Researcher: The target is an anti-sigma factor antagonist from the Bacteroidota/Chlorobiota group: MEINTVRTDDSVELKLEGRLDITFQESLEEAITAAFDENPKKIIVNCEGLTFISSAGLRVFMKAHKLSASTGVELYIAKLNETTKKIFDITGYLAIFNLID

The starting binder is a nanobody: QVQLQESGGGLVAAGGSLRLSCAASGNNVGLLVVGWYRQAPGKERELVASINFDGLIVYADSVKGRFTISRDNAKNTVYLAMASLKPEDTAVYYCAAVFLSDDASSPDDDPVNDYWGQGTQVTVSS

In silico complex, binder last:
């Protein structure tokens, strides 16, 4: 399970690879918190390589949303596959996250 | 395995109230959302209200302000309080629980598992 961070002048992109299970959840939470601490204009969580998400993983996304609301840093979720998008739909997450691609 | 049992349906006059209950038995590990759906004769099943594992609640526009979903974790039960009932609320109401499985072994496996109750009839007379 890997997180690849790509930085530009005003954005941080976290590229997720593999399964977001309980063992990976802590690593993502740390990466997201660190990205918000940099206070960029926007953060992109790129899910193209994300093949599975657990309920623990979904809670990390909710934490990221709350950080976005409190800091004003824009948060985008990119390239959800069909299964993960269905999970976001069922949980009500589609209505609160900015999805791209 | 989870089993869902609805109760609280019945016949009620327009403007009246009912409270539906959905009692879950079994292990609730991996529970994503519990929701109420309804299906009137000749219509597709539609979401009425849901509450997810994070406490996020969704209502259909047609029931906002009249229906309230709530959860009692000690009783493993989700409720739908229905007020100001209208004849168009007449339907079979289903409780559904959606679980996320951690044991999917291939990209084609759907890790989402739905469990449905048998349904309870709500009839609102004019």
């Amino acid at each position: 399970m890997e997180i690849n961070t790509v930085r530009t002048d005003d954005s941080v992109e976290l590229k997720l690879e593999g399964r977001l299970d309980i063992t990976f959840q802590e690593s993502l939470e740390e990466a997201i918190t660190a990205a918000f601490d940099e206070n960029p204009k926007k953060i992109i969580v790129n899910c193209e390589g994300l093949t599975f998400i657990s309920s623990a993983g979904l809670r990390v996304f909710m934490k990221a949303h709350k950080l976005s609301a409190s800091t004003g840093v824009e948060l985008y979720i990119a390239k959800l596959n069909e299964t993960t998008k269905k999970i976001f739909d069922i949980t009500g997450y589609l209505a609160i996250f900015n999805l791209i691609d | 395995q989870v089993q869902l049992q609805e109760s609280g349906g019945g016949l009620v006059a327009a403007g009246g109230s009912l409270r539906l209950s959905c009692a879950a038995s079994g292990n609730n590990v991996g529970l994503l959302v519990v929701g109420w759906y309804r299906q009137a004769p000749g219509k597709e099943r539609e979401l009425v209200a849901s509450i997810n594992f994070d406490g996020l609640i969704v209502y259909a526009d047609s029931v906002k302000g009249r229906f309230t979903i709530s959860r009692d974790n000690a009783k493993n039960t989700v409720y739908l309080a229905m007020a100001s009932l209208k004849p168009e609320d007449t339907a079979v109401y289903y409780c559904a629980a959606v679980f996320l499985s951690d044991d999917a072994s291939s990209p084609d496996d759907d890790p989402v598992n739905d469990y449905w109750g048998q349904g309870t009839q709500v009839t609102v007379s004019s």

Where do they meet?

Modeller: On a mostly helical target surface that includes Leu58, Arg59, Met62, Ile87, Ile90, Thr91 and Tyr93, with loop residues such as Ser54 and Gly92. Numbering is sequential along each chain, with no antibody scheme. Nothing here is measured in a lab: the structures are computed, and each effect is judged from the predicted interface.

Researcher: Take N52G/F53Y in the binder's CDR2. Asn52 rests on the target's Thr91 and hydrogen-bonds to its backbone, while Phe53 lies against the target's Leu58 and Arg59.

Modeller: That mutant comes out behind in the prediction, with no reliable placement on the target. Glycine gives up the side-chain hydrogen bond and may loosen the loop, though this pair alone cannot assign blame.

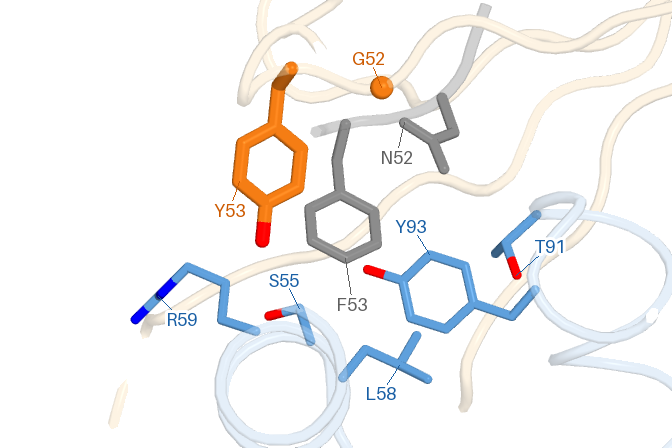
N52G/F53Y near target Leu58, Arg59 and Thr91, with old side chains gray, new ones orange and target residues blue. The close-ups each come from a single predicted structure, whose polar contacts are dashed; the text follows the consensus of the predictions, so the two can differ.

Researcher: And F53Y alone, on that same Leu58 and Arg59 patch?

Modeller: It is predicted to be harmless, and the baseline stays. Tyrosine keeps both contacts and adds a hydrogen bond to the target's Tyr93, without evident benefit. That points to losing Asn52 as the likelier problem before.

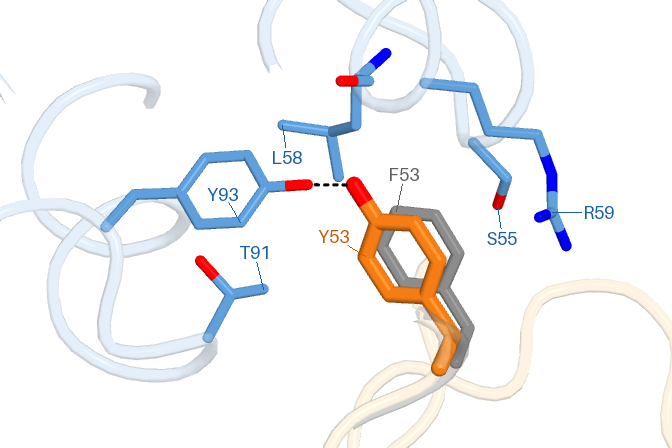
F53Y beside target Leu58, Arg59 and Tyr93.

Researcher: What about L32I/D110N? Leu32 in CDR1 touches the target's Thr91, and Asp110 in CDR3 forms a salt bridge with its Lys86.

Modeller: The modelled interface improves, making this the baseline. Ile32 still meets Thr91, Asn110 has no lasting contact, and the binder's Phe53 now also reaches target Ser55. The salt bridge seems dispensable, but neither swap can be credited separately.

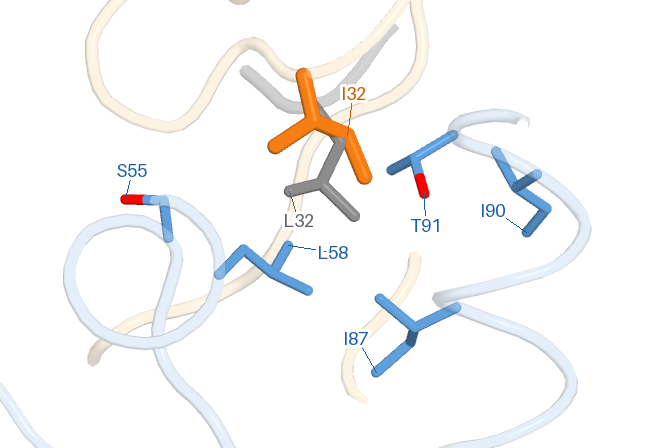
L32I near target Ile87, Ile90 and Thr91.

Researcher: In CDR2, Leu56 nestles against the target's Gly92 and Ile96. How does L56T fare?

Modeller: It is expected to be a much weaker binder, and no dependable pose emerges. Threonine is shorter and more polar, so it probably cannot cover the nonpolar surface that leucine reaches.

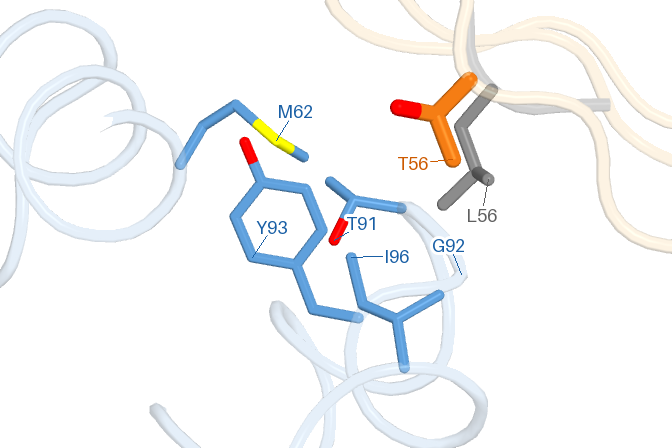
L56T near target Gly92 and Ile96.

Researcher: Consider F53D/L56A. Phe53 covers target Ser55, Leu58 and Arg59, and Leu56 has those Gly92 and Ile96 contacts.

Modeller: The modelled interface deteriorates sharply, leaving the placement uncertain. Both swaps strip hydrophobic bulk from CDR2. Aspartate could in principle pair with Arg59, but nothing suggests that this compensates.

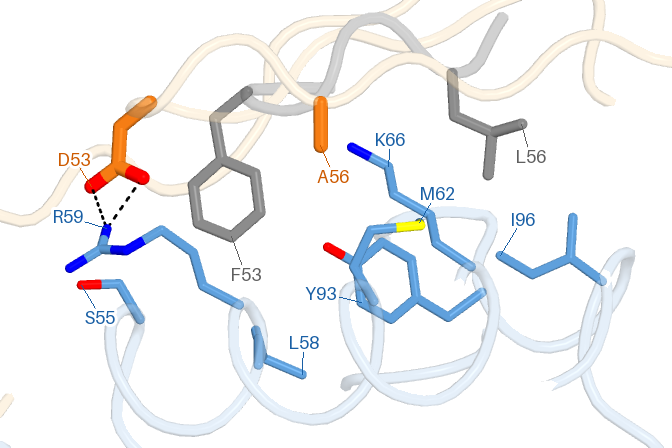
F53D/L56A near target Leu58, Arg59 and Ile96.

Researcher: Now F53L/V58T, again replacing the ring on Ser55, Leu58 and Arg59. The binder's Val58 only grazes target Gly92.

Modeller: This comes out ahead in the prediction and becomes the baseline. Leu53 keeps Ser55 and Arg59, gives up Leu58, and hydrogen-bonds to Arg59 through its own backbone. Thr58 remains marginal. Perhaps the smaller side chain lets the loop settle closer.

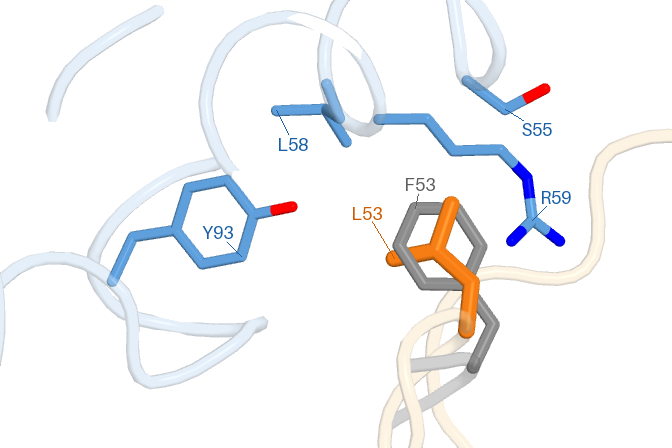
F53L beside target Ser55, Leu58 and Arg59.

Researcher: Suppose L53F restores the ring while Thr58 stays, replacing the leucine that meets target Ser55 and Arg59.

Modeller: That is computed to be unfavorable. Phenylalanine regains target Leu58 but loses the backbone hydrogen bond to Arg59. This isolates leucine as the preferred residue here, plausibly because it permits that bond.

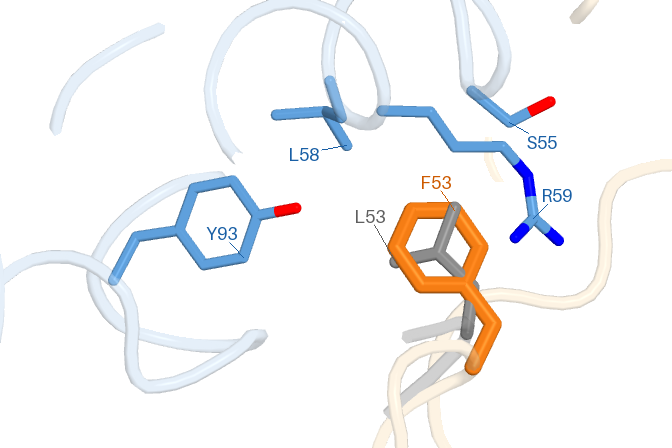
L53F beside target Ser55, Leu58 and Arg59.

Researcher: What of D54I/D102F? Asp54 in CDR2 forms a salt bridge with target Arg59, touches Met62 and hydrogen-bonds to Tyr93. Asp102 in CDR3 skims the target's Phe52, Ser54 and Ser55.

Modeller: The pair is predicted to be very harmful, with no convincing pose. Isoleucine can make neither of Asp54's polar interactions, a likely cost, although the bulky Phe102 could also contribute.

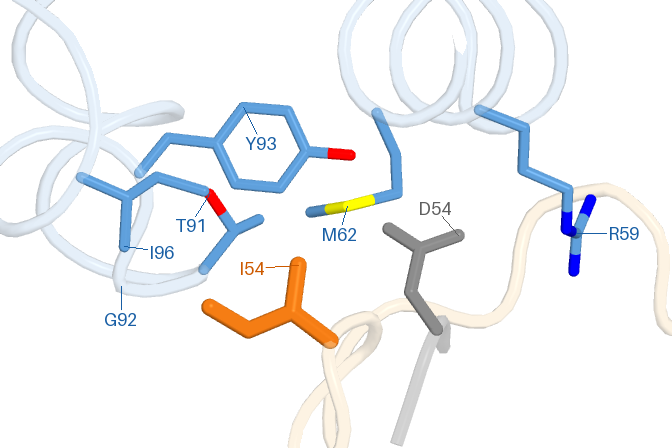
D54I near target Arg59, Met62 and Tyr93.

Researcher: Does L56I, a change only in branching, matter where leucine meets target Gly92 and Ile96?

Modeller: It is expected to be a weaker binder. Ile56 contacts the target's Met62 and Tyr93 instead. Over in CDR3, Ala104 loses its backbone hydrogen bond to target Arg19 and meets Asp21. Shape apparently matters as well as hydrophobicity: isoleucine, like threonine, branches close to the backbone.

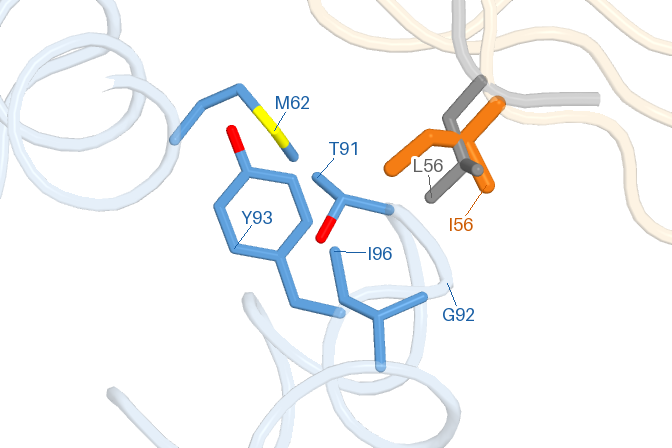
L56I among target Met62, Gly92, Tyr93 and Ile96.

Researcher: D54E/V98L lengthens two side chains. Asp54 engages target Arg59, Met62 and Tyr93, and Val98 in CDR3 sits on target Ile90.

Modeller: The prediction is essentially level, so the baseline stands. Glu54 keeps the salt bridge and Met62 contact but lacks the Tyr93 hydrogen bond. Leu98 meets Ile90, which the binder's Val33 no longer does. Preserving the negative charge may be enough at 54, though the swaps could offset each other.

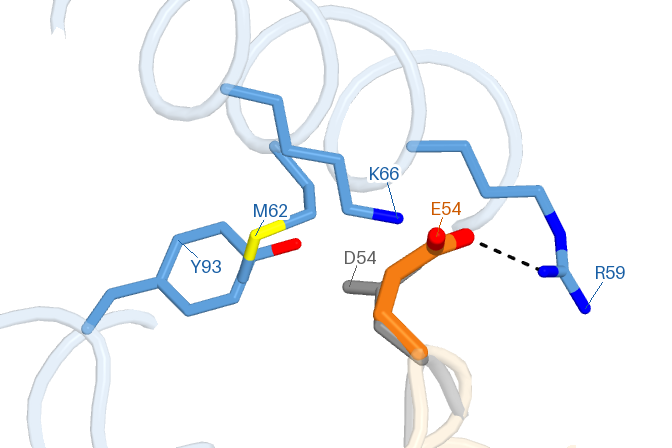
D54E near target Arg59, Met62 and Tyr93.

Researcher: How about L100F/S105L in CDR3? Leu100 lies against target Ser54 and Ile87, while Ser105 brushes target Arg19.

Modeller: It comes out far behind in the prediction and has no trustworthy pose. A rigid ring may not fit where leucine does, but the added bulk at 105 cannot be ruled out.

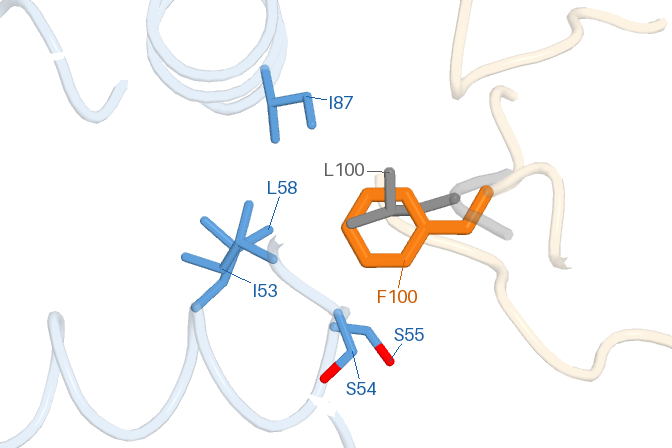
L100F near target Ser54 and Ile87.

Researcher: Also in CDR3, take D103T/N110R. Asp103 has only a faint contact with target Phe52, and Asn110 with target Lys86.

Modeller: This is computed to be strongly unfavorable, with the binder's position unresolved. Such light contacts don't explain it. Arginine might repel Lys86, or Asp103 might help shape the loop.

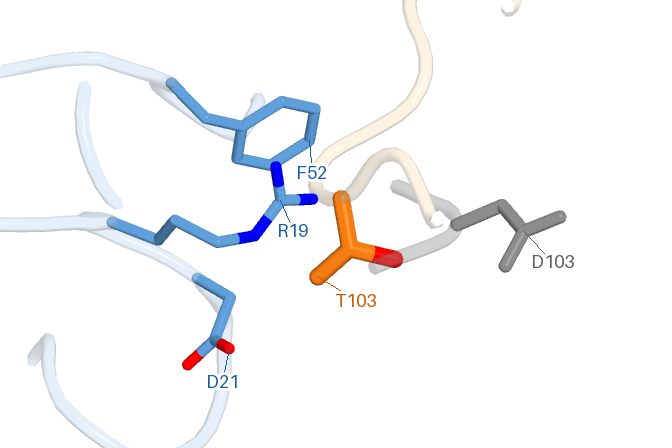
D103T laid onto the earlier design's pose, near target Arg19, Asp21 and Phe52.

Researcher: Asp114 in CDR3 has no consistent contact with the target. What happens with D114Y?

Modeller: It is predicted to be helpful and is carried forward into the baseline. Tyr114 just brushes target Ile90, while the binder's Val98 eases away from it. An aromatic ring may suit that nonpolar neighborhood better than a charge, but the contacts alone hardly account for the gain.

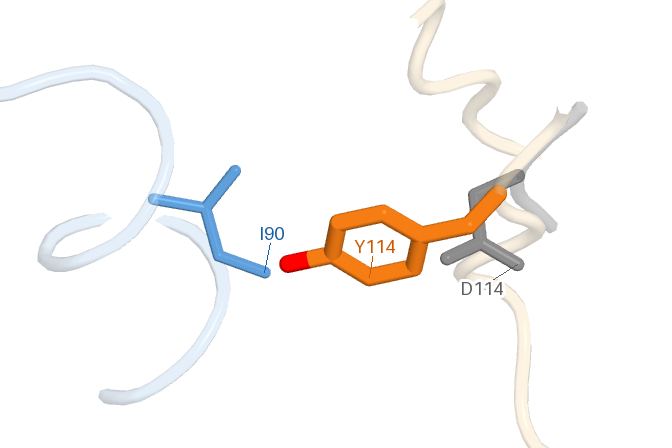
D114Y near target Ile90.

Researcher: With Val98 now only grazing target Ile90, what does V98I do?

Modeller: The modelled interface neither improves nor deteriorates appreciably. The extra carbon restores packing against Ile90, but other binder residues already cover that spot, which may make it redundant. Valine stays.

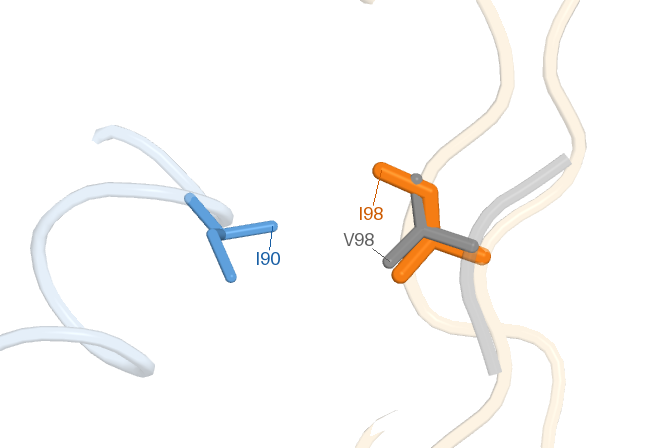
V98I beside target Ile90.

Researcher: And V98I/D108E? Val98 has that same light touch, and Asp108 in CDR3 makes no stable target contact.

Modeller: Again the computed effect is about neutral, so neither is kept. Ile98 meets Ile90 and Glu108 remains unengaged, as might be expected of a similar acid away from the interface.

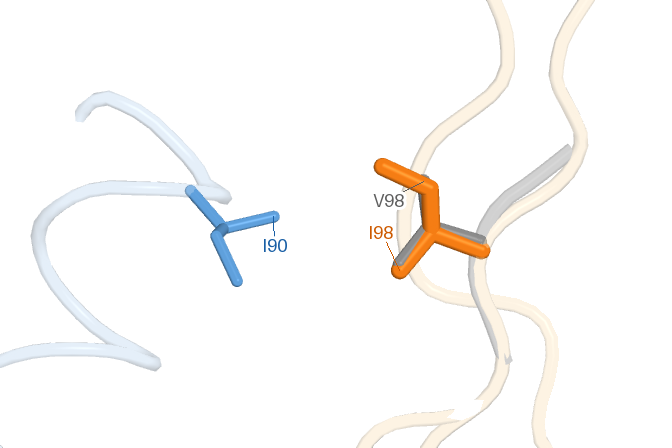
V98I, from the V98I/D108E mutant, beside target Ile90.

Researcher: Consider D102R/S106F. In this baseline, Asp102 rests on target Ser54 and hydrogen-bonds to the backbone of Ser55. Ser106, also in CDR3, has no regular partner on the target.

Modeller: That mutant is expected to be a far weaker binder, with no credible pose. Aspartate can accept a hydrogen bond from a backbone amide, which arginine's side chain cannot, and a positive charge may sit poorly near target Arg59. Phe106 might also disturb the loop.

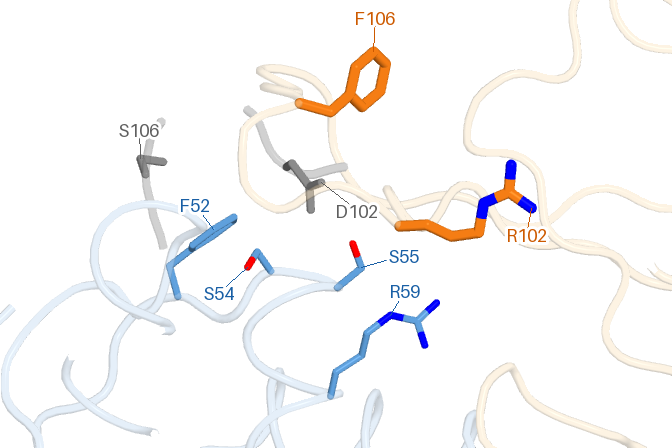
D102R/S106F laid onto the earlier design's pose, near target Phe52, Ser54, Ser55 and Arg59.

Researcher: What about L56I/D102L? Leu56 contacts target Gly92 and Ile96, and Asp102 holds on to Ser54 and Ser55.

Modeller: The modelled interface deteriorates severely, and the placement becomes unreliable. L56I alone was a milder setback on an earlier baseline, so losing Asp102's hydrogen bond probably adds to the damage.

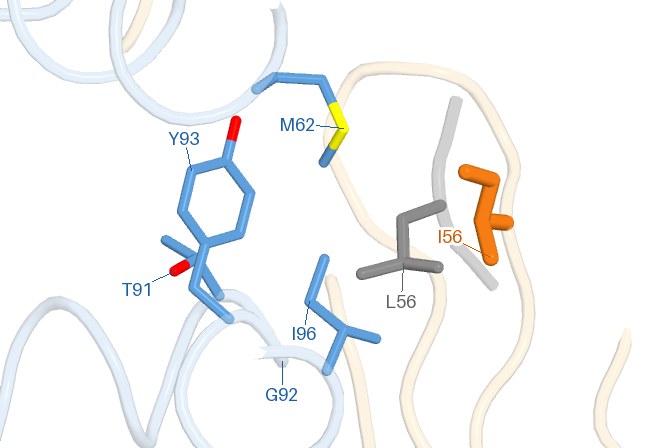
L56I, from the L56I/D102L mutant, near target Gly92, Tyr93 and Ile96.

Researcher: Which design is best overall?

Modeller: The one carrying L32I/F53L/V58T/D110N/D114Y, which comes out far ahead of the start in the prediction and has a confidently modelled interface: QVQLQESGGGLVAAGGSLRLSCAASGNNVGLIVVGWYRQAPGKERELVASINLDGLITYADSVKGRFTISRDNAKNTVYLAMASLKPEDTAVYYCAAVFLSDDASSPDDNPVNYYWGQGTQVTVSS

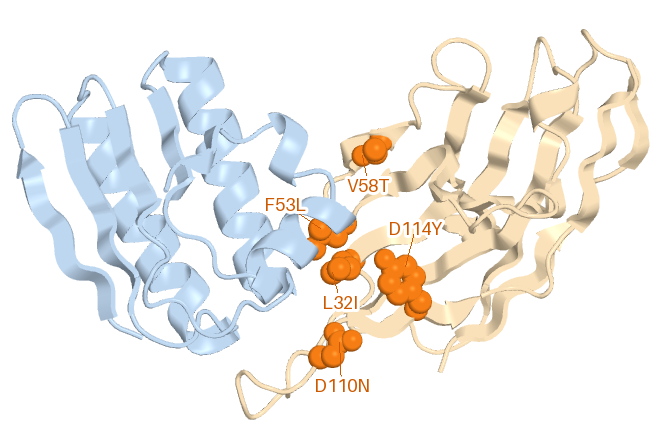
The whole final complex, with the target pale blue, the binder pale orange and side chains that differ from the start as orange spheres.

Researcher: So what does this target want from a binder?

Modeller: The predictions favor well-fitted aliphatic side chains around a few polar anchors. In CDR2, they favor leucine at 53 against target Ser55 and Arg59, and leucine at 56 against Gly92 and Ile96. Asn52 appears to anchor the loop to the target's Thr91 backbone, and an acid at 54 pairs with Arg59.

In CDR1, Ile32 and Val33 cover target Thr91, with Val33 also on Ile90. In CDR3, Leu100 meets target Ser54 and Ile87, Asp102 bonds to the Ser55 backbone, Ala104 to Arg19, and Pro111 and Val112 rest on Thr83 and Ile90. Tyrosine is preferred to aspartate at 114, position 98 tolerates modest aliphatic changes, and the salt bridge to target Lys86 seems unnecessary.

The predictions argue against shortening or rebranching Leu56. They also disfavor replacing Asn52 with glycine, removing the acid at 54, 102 or 103, enlarging Leu100 or putting arginine at 110, although those warnings all rest on paired swaps.